Nanobody replacements against the glycine cleavage system H protein from Crossiella

The binder covers a patch of the Crossiella glycine cleavage system H protein built mostly from strands and loops, with a little helix. The surface mixes acidic side chains with aromatic and aliphatic ones.

Target sequence: MAVKDLYQELADVPDKFDYTADHAWIEFGEDTVKLGLTAPASRCLGTVRYLSLPPRGARLEAGERCGLIASIRLCSDLFAPVSGEVVEVNTEVLDDPSLLLCSNDSDVSWLVKVRLTAWPEHVLTPEEYRECVGSAFPSHAKD

Starting nanobody (VHH): DVQLQASGGGSVQAGGSLRLSCVASQNILSFNYMGWYRQVPGSQRERVALIAGSLALYAGSVEGRFTISRDNAKNSIYLQMNNLKPEDSAVYYCRAQGEGSYWGQGTQVTVSS

The predicted pose of the binder on its target:
Amino acid sequence: MAVKDLYQELADVPDKFDYTADHAWIEFGEDTVKLGLTAPASRCLGTVRYLSLPPRGARLEAGERCGLIASIRLCSDLFAPVSGEVVEVNTEVLDDPSLLLCSNDSDVSWLVKVRLTAWPEHVLTPEEYRECVGSAFPSHAKD
Amino acid sequence: DVQLQASGGGSVQAGGSLRLSCVASQNILSFNYMGWYRQVPGSQRERVALIAGSLALYAGSVEGRFTISRDNAKNSIYLQMNNLKPEDSAVYYCRAQGEGSYWGQGTQVTVSS
């Protein structure tokens, strides 16, 4: 793997997050986690037109549908990456989905904050997620 | 660079107890969380417990038997493992997550029936 390819993978999949196979990033705070959409997933969606998120107070169960995201290309269910209670929703992203272009800036592009009830067994490390994304979306096309 | 040193593994009969320790080379308050993972050869590494601020979480298979704790003055976290079962046999790894993802070297836990 060329050095350039390694830098692209690190930029797309920062080490500061945990991940899911459904293309969410997870960032731990003091009492809650922030959840957001990964850069590879945001790039696949393109221009997002609609975003429906679970409201404050909603109970999430990992792996169950909790929302909807629609772009000019496709409409997809959002699946809860973790189990817990939603304590905050990012209304700025709901009002302006273009903020998802800053997908790895967790202060800008976060979707919800959740107080966890359990540690999900199927959460991926950055290394595992890079392998998952690398298999599905090769970092570079060549001959 | 962040270094994590895990220790306290060993062999024990089922029903016994062990306490794992992990010492960080820097202030552990600088991390978003620390935790314990375990791995059996040929399997994916699995999460066991984590501690973040005042939050402690456990895998369902260990809840009620394992306790994670933190000593900020010693830059250490601990895993108290009680009522050990053969299924708990694994290499246990300490992890710190912050600006980067850091792993300690493993410590072997072996539980015989």
């Amino acid at each position: 793997m060329a050095v350039k390819d390694l830098y692209q993978e690190l930029a797309d999949v920062p080490d500061k997050f945990d991940y899911t196979a459904d293309h969410a990033w997870i960032e731990f705070g003091e009492d809650t986690v922030k959840l957001g959409l990964t850069a590879p997933a945001s790039r696949c969606l393109g221009t997002v037109r609609y975003l429906s998120l679970p409201p404050r107070g909603a109970r999430l169960e990992a792996g169950e549908r909790c929302g909807l995201i629609a772009s000019i290309r496709l409409c997809s269910d959002l699946f809860a990456p973790v189990s817990g209670e939603v304590v905050e929703v990012n209304t700025e992203v709901l009002d302006d989905p273009s903020l998802l272009l800053c997908s790895n800036d967790s202060d800008v592009s976060w979707l919800v904050k959740v107080r966890l009830t359990a540690w999900p067994e199927h959460v991926l490390t950055p290394e595992e997620y890079r392998e998952c994304v690398g298999s599905a979306f090769p970092s570079h096309a060549k001959d | 660079d962040v270094q994590l040193q895990a220790s306290g593994g060993g062999s024990v009969q089922a029903g016994g107890s062990l306490r794992l320790s992990c010492v960080a080379s820097q202030n552990i308050l600088s991390f978003n969380y620390m935790g314990w993972y375990r791995q059996v050869p040929g399997s994916q590494r699995e999460r066991v417990a984590l501690i973040a601020g005042s939050l402690a979480l456990y895998a369902g298979s260990v809840e009620g038997r394992f306790t994670i704790s933190r000593d900020n003055a010693k830059n250490s976290i601990y895993l108290q493992m009680n009522n050990l079962k053969p299924e708990d046999s694994a290499v246990y790894y300490c992890r710190a997550q912050g600006e980067g993802s850091y792993w300690g070297q493993g410590t072997q836990v072996t539980v015989s029936s």

Numbering is sequential along each chain and follows no antibody scheme. Every effect described here rests on how a structure prediction rates the interface, so both structures and outcomes are computed, not measured.

In the starting design, binder R47 and R95 form salt bridges with target D18, and binder Y33 hydrogen bonds to it. Binder L50 lies against target F28 and W119, and binder L57 against target L116, A118 and W119. Binder S54 hydrogen bonds to target D31, and binder Q97 to the target backbone from D15 to F17. Each trial is made from, and compared with, the best design so far, called the parent.

1. Y33E in CDR1 with Y58M in CDR2 ranks higher, and the pair is carried forward. Binder E33 still rests on target F28, but trades the tyrosine's hydrogen bond to target D18 for a nearby like charge, which hardly explains a gain. Position 58 only grazes target W119 either way. The benefit may lie elsewhere: binder L50 now reaches target P120, binder A52 meets target F28, and binder S54 makes a backbone hydrogen bond with target E30. Neither replacement can be credited alone.

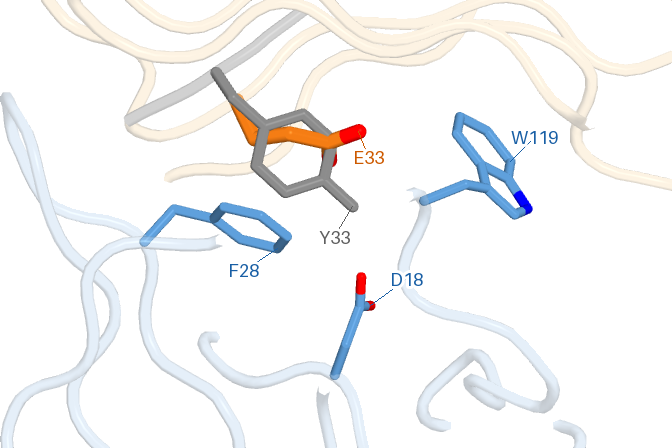
Y33E beside target D18, F28 and W119, with the old side chain gray, the new one orange and target residues blue, as in all close-ups. Here and below, any dashes link polar atoms that lie close in one sampled model; the text counts only contacts that most of the models share.

2. R95Y in CDR3 gives a predicted loss. The salt bridge to target D18 disappears, and the nanobody settles in a different pose, with the tyrosine touching and hydrogen bonding to target R65. The arginine's charge pairing probably helps to position the binder.

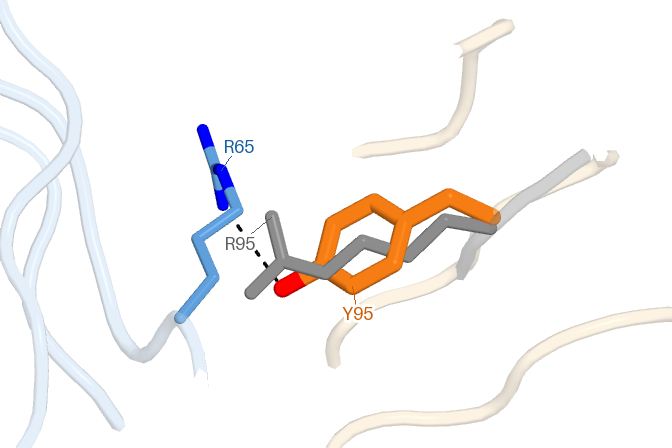
R95Y with target R65, the parent binder superimposed on the variant's pose.

3. For L50M in CDR2, the predicted effect is negative. Methionine touches the same target residues as leucine (F28, W119 and P120), so the contacts do not explain the drop. A more flexible chain may simply gain nothing where leucine already fits.

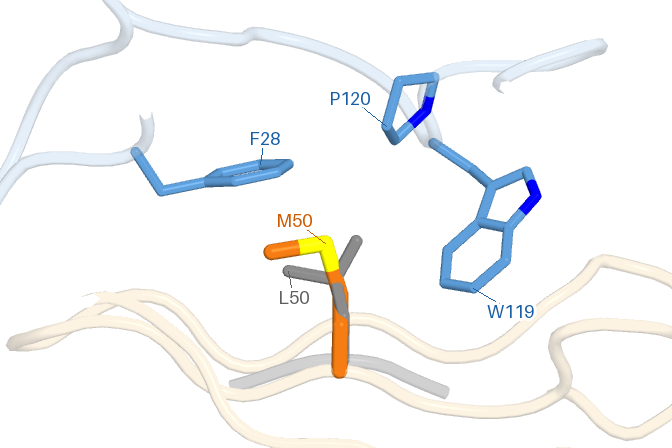
L50M with target F28, W119 and P120.

4. A59I in CDR2 together with Q97K in CDR3 ranks far lower. In the parent, binder A59 sits against target W119, while binder Q97 leans on target K16 and hydrogen bonds to the backbone of target D15 and F17. The variant cannot be placed reliably. Isoleucine might crowd the tryptophan, or lysine might fail to reproduce the amide's hydrogen bonds, but the trial cannot separate these possibilities.

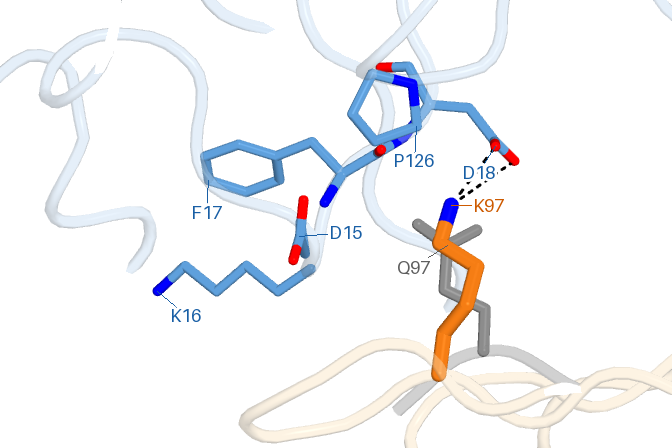
Q97K with target D15, K16, F17, D18 and P126.

5. A52F in CDR2 brings a large predicted gain and joins the parent. Alanine touches only target F28, whereas phenylalanine also reaches target D31, V33 and L116. Binder L55 gives up its contact with target L116. The likely explanation is that the ring covers a largely hydrophobic patch that a methyl group is too small to span.

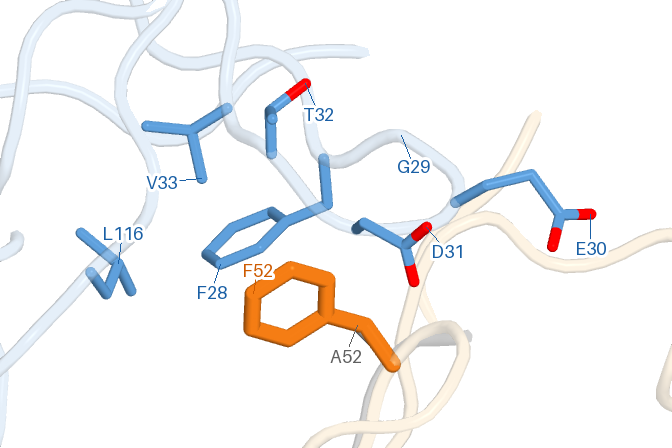
A52F with target F28 through V33 and L116.

6. With N32S in CDR1, the design ranks lower. Both asparagine and serine lie against target F28, so the contacts give no clear cause. The shorter serine may cover that ring less well.

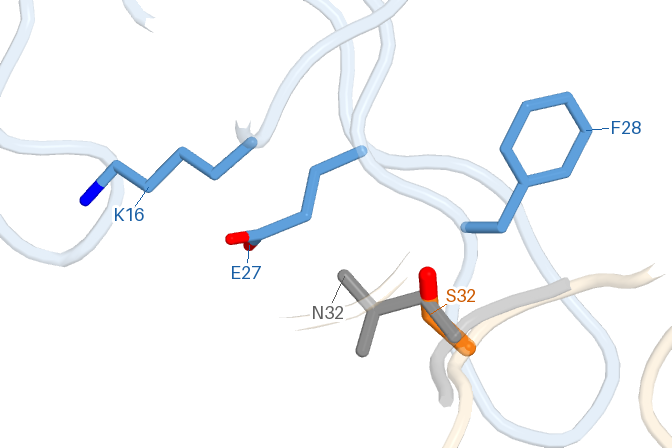
N32S with target K16, E27 and F28.

7. M58W in CDR2 has a strongly negative predicted effect. Tryptophan, like methionine, only brushes target W119, which leaves the size of the loss unexplained. Its bulk adds no packing on the target and could disturb neighboring binder residues.

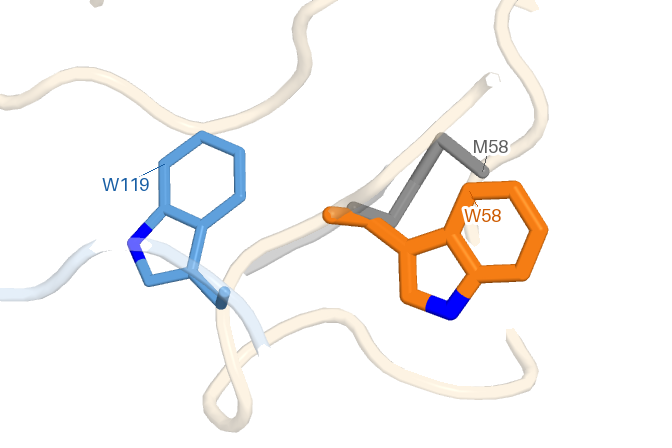
M58W beside target W119.

8. R95N in CDR3 produces a large predicted loss. The parent's arginine pairs with target D18, while the variant has no dependable placement on the target. Asparagine is polar but short and neutral, suggesting that the ability to hydrogen bond is no substitute for reach and positive charge.

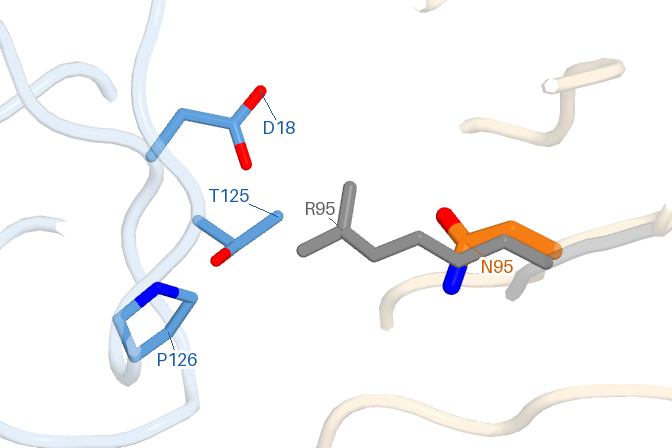
R95N with target D18, T125 and P126.

9. L57M in CDR2 ranks higher and is kept. In this parent, binder L57 touches only target W119. Methionine adds target L116 and A118, recovering contacts that leucine makes in the starting design. Its longer, unbranched chain seems better able to follow this nonpolar surface once the earlier replacements are in place.

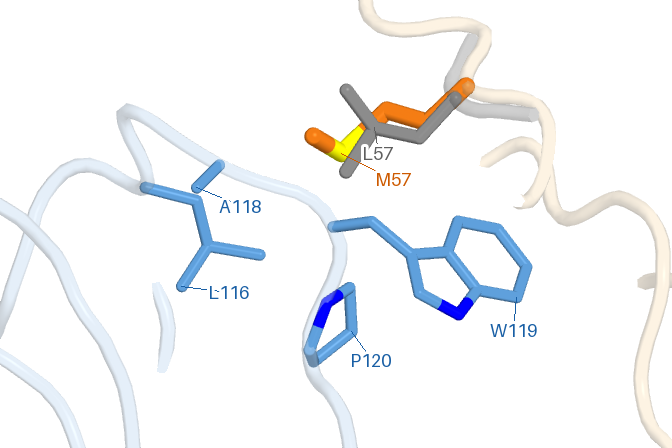
L57M with target L116, A118, W119 and P120.

10. Combining F52V and S54R in CDR2 gives a large predicted loss. Valine keeps target F28 but loses the ring's contacts with target D31, T32, V33 and L116. Arginine merely skims target E30 and D31, without serine's hydrogen bonds to D31. Binder G53 also loses its backbone hydrogen bond with target E30, although binder L55 returns to target L116. Either replacement could be responsible.

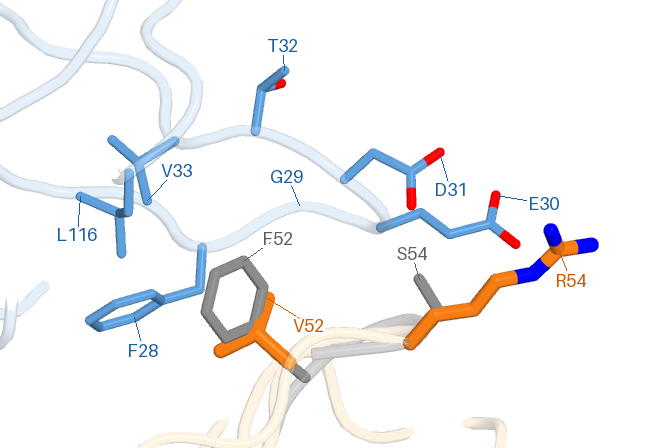
F52V and S54R with target F28 through V33 and L116.

11. F52I alone ranks far lower. Like valine, isoleucine touches only target F28, and binder L55 again meets target L116. Binder E33 no longer sits close to the like charge of target D18, yet that does not rescue the design. Removing the ring is therefore enough for a large predicted loss, and hydrophobicity without its reach and shape appears insufficient.

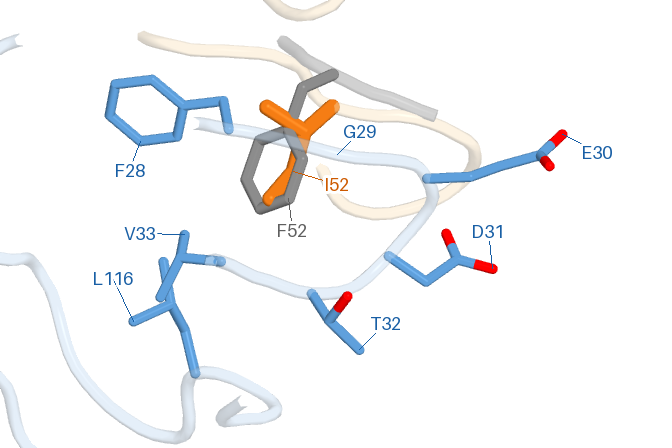
F52I with target F28 through V33 and L116.

12. For L55N in CDR2 with S101D in CDR3, the predicted effect is positive, and both enter the parent. Position 55 stays at the fringe, near target D31 and now E30, where a polar residue may be more suitable. Binder D101 packs against target D15 and P126, whereas serine hardly reaches D15. That would be a benefit of fit, since aspartates do not attract each other. Binder M57 gains target P120, while binder F52 loses target D31 and T32, and binder G53 loses its backbone bond to target E30. The credit cannot be divided.

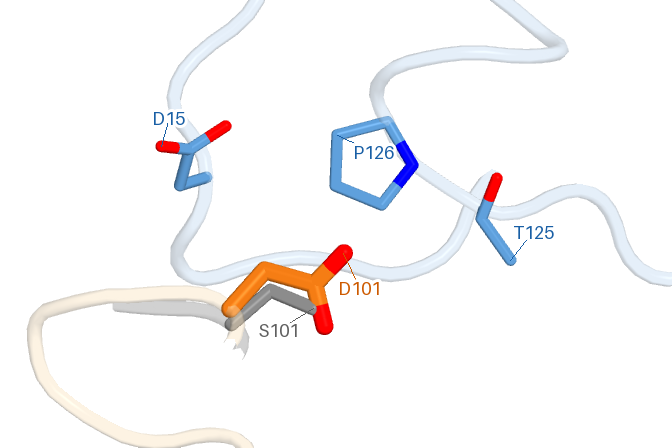
S101D with target D15, T125 and P126.

13. R95D in CDR3 ranks far below the parent. The salt bridge to target D18 is gone, the pose changes, and the aspartate finds no consistent partner. In the original pose it would put a negative charge where D18 had a positive one, a plausible reason for the rearrangement.

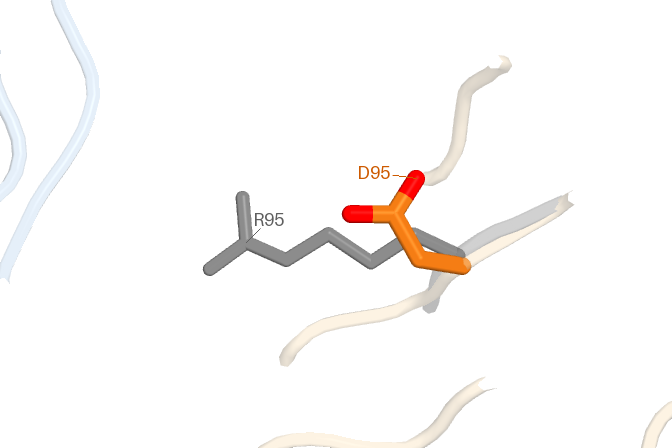
R95D, with the parent binder superimposed on the variant's pose and no target residue near enough to draw.

14. L50I plus N55D, both in CDR2, has a strongly negative predicted effect. Isoleucine retains target F28, W119 and P120, and position 55 remains marginal beside target D31. Binder F52 loses target V33 and binder S54 loses its hydrogen bond to target D31, while binder Y37 picks up target T125. Branching next to the backbone might shift the loop, or the acidic target loop might repel the aspartate. Neither cause is isolated.

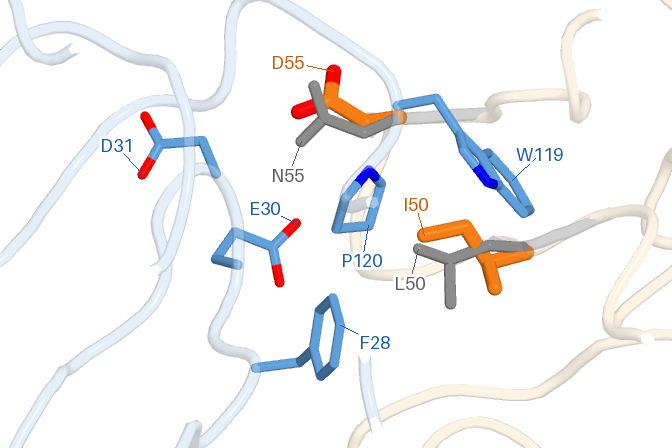
L50I and N55D with target F28, E30, D31, W119 and P120.

15. S54E in CDR2 ranks about level with the parent and is not adopted. Serine's backbone hydrogen bond with target E30 and its hydrogen bond to target D31 give way to a glancing contact with E30, and binder Y37 gains target T125. Those bonds appear dispensable here, unless the added contact offsets their loss.

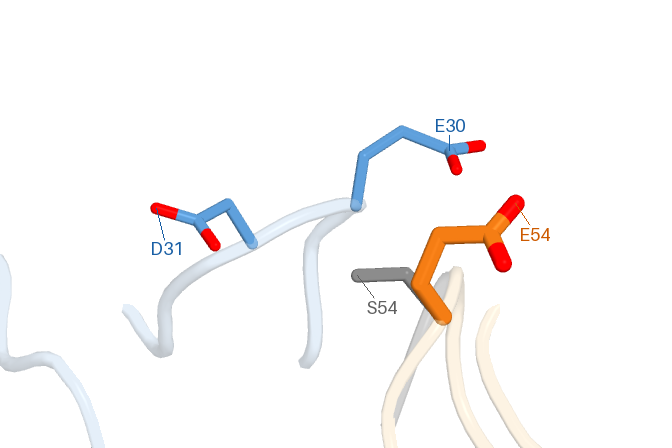
S54E beside target E30 and D31.

16. R95M with E99T, both in CDR3, leads to a large predicted loss. No trustworthy pose emerges. In the parent, binder E99 scarcely meets target D15 and K16, whereas binder R95 holds the salt bridge to target D18. Methionine offers length without charge, so the result fits the other replacements at 95, though E99T may contribute.

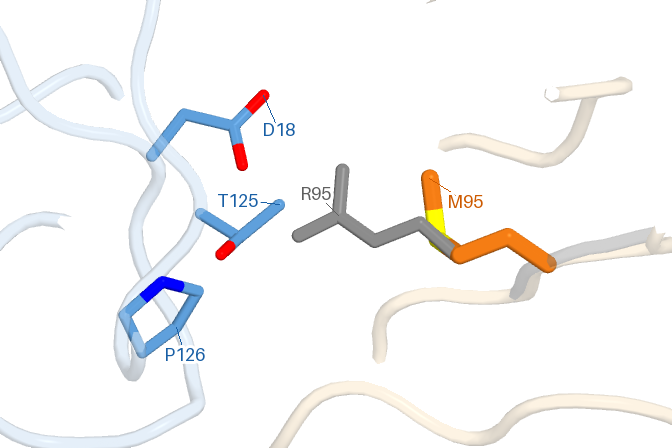
R95M with target D18, T125 and P126, the variant superimposed on the parent's pose.

17. The predicted effect of G100K in CDR3 is roughly neutral, and the parent keeps glycine. Either residue makes only faint contact with target D15. Lysine forms no salt bridge there, so merely placing a positive charge near an acidic residue seems to offer little.

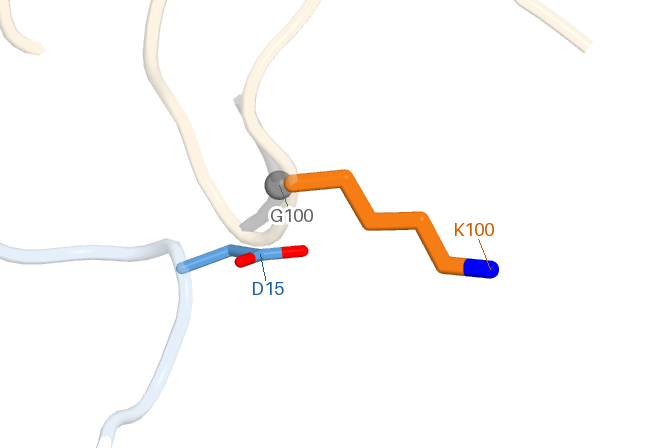
G100K beside target D15.

18. F52Q in CDR2 with the reversion D101S in CDR3 ranks lower. Glutamine keeps target F28, adds target E30 and D31, and hydrogen bonds to the backbone of target G29 and T32, but leaves target V33 and L116. Binder S101 loses target P126 and only grazes target D15. Binder N32 gains a hydrogen bond to the target F28 backbone and contact with target G29. Meanwhile, binder S54 and Q97 lose hydrogen bonds to target D31 and D15 respectively, and binder M57 loses target P120. The new polar contacts apparently do not repay the combined losses.

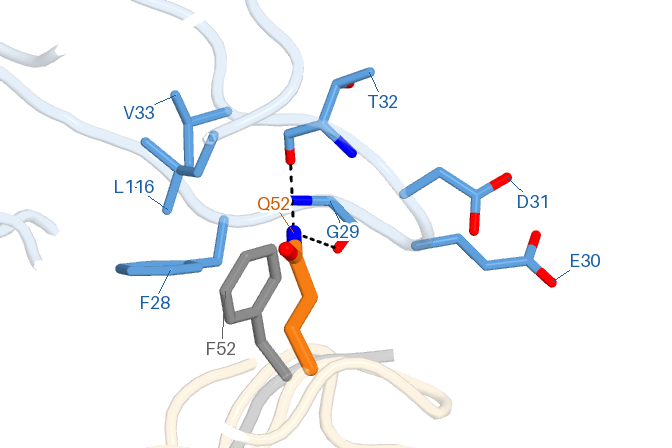
F52Q with target F28 through V33 and L116.

The best design overall comes from trial 12. It carries Y33E, A52F, L55N, L57M, Y58M and S101D, ranks far higher than the start, and has a confidently predicted interface.

Final sequence: DVQLQASGGGSVQAGGSLRLSCVASQNILSFNEMGWYRQVPGSQRERVALIFGSNAMMAGSVEGRFTISRDNAKNSIYLQMNNLKPEDSAVYYCRAQGEGDYWGQGTQVTVSS

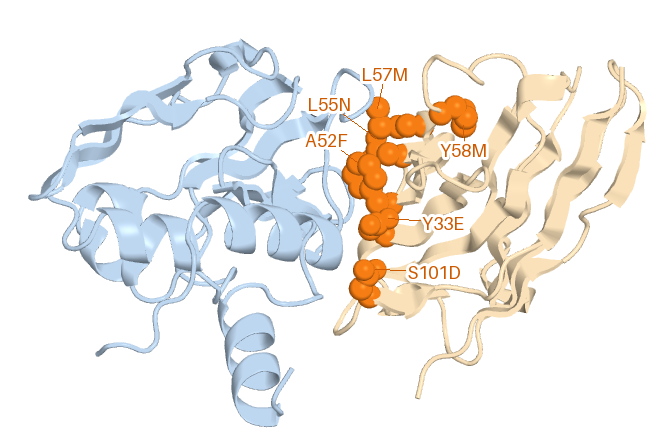
The whole final complex, with the target pale blue, the binder pale orange and side chains that differ from the start as orange spheres.

For this target, the predictions favor broad hydrophobic coverage alongside a positive partner for target D18. Binder position 52 does best with phenylalanine, spanning target F28, V33 and L116. Leucine is preferred at 50, against target F28, W119 and P120, and methionine at 57, along target L116, A118, W119 and P120. Arginine is favored at 95, where every variant tried ranks lower and either changes pose or has no reliable one. Framework R47 also pairs with target D18, but its importance is untested.

The predictions also support keeping binder N32 and, less certainly, a small A59 against target W119 and Q97 on the backbone of target D15 and F17. Binder E33, M58, N55 and D101 arrive in pairs, so their individual contributions to the gains are unknown. Binder positions 54 and 100 tolerate glutamate and lysine respectively, without benefit. The changes to avoid are neutral or acidic residues at 95, smaller branched side chains at 52, methionine at 50, tryptophan at 58, and the combinations A59I with Q97K and L50I with N55D.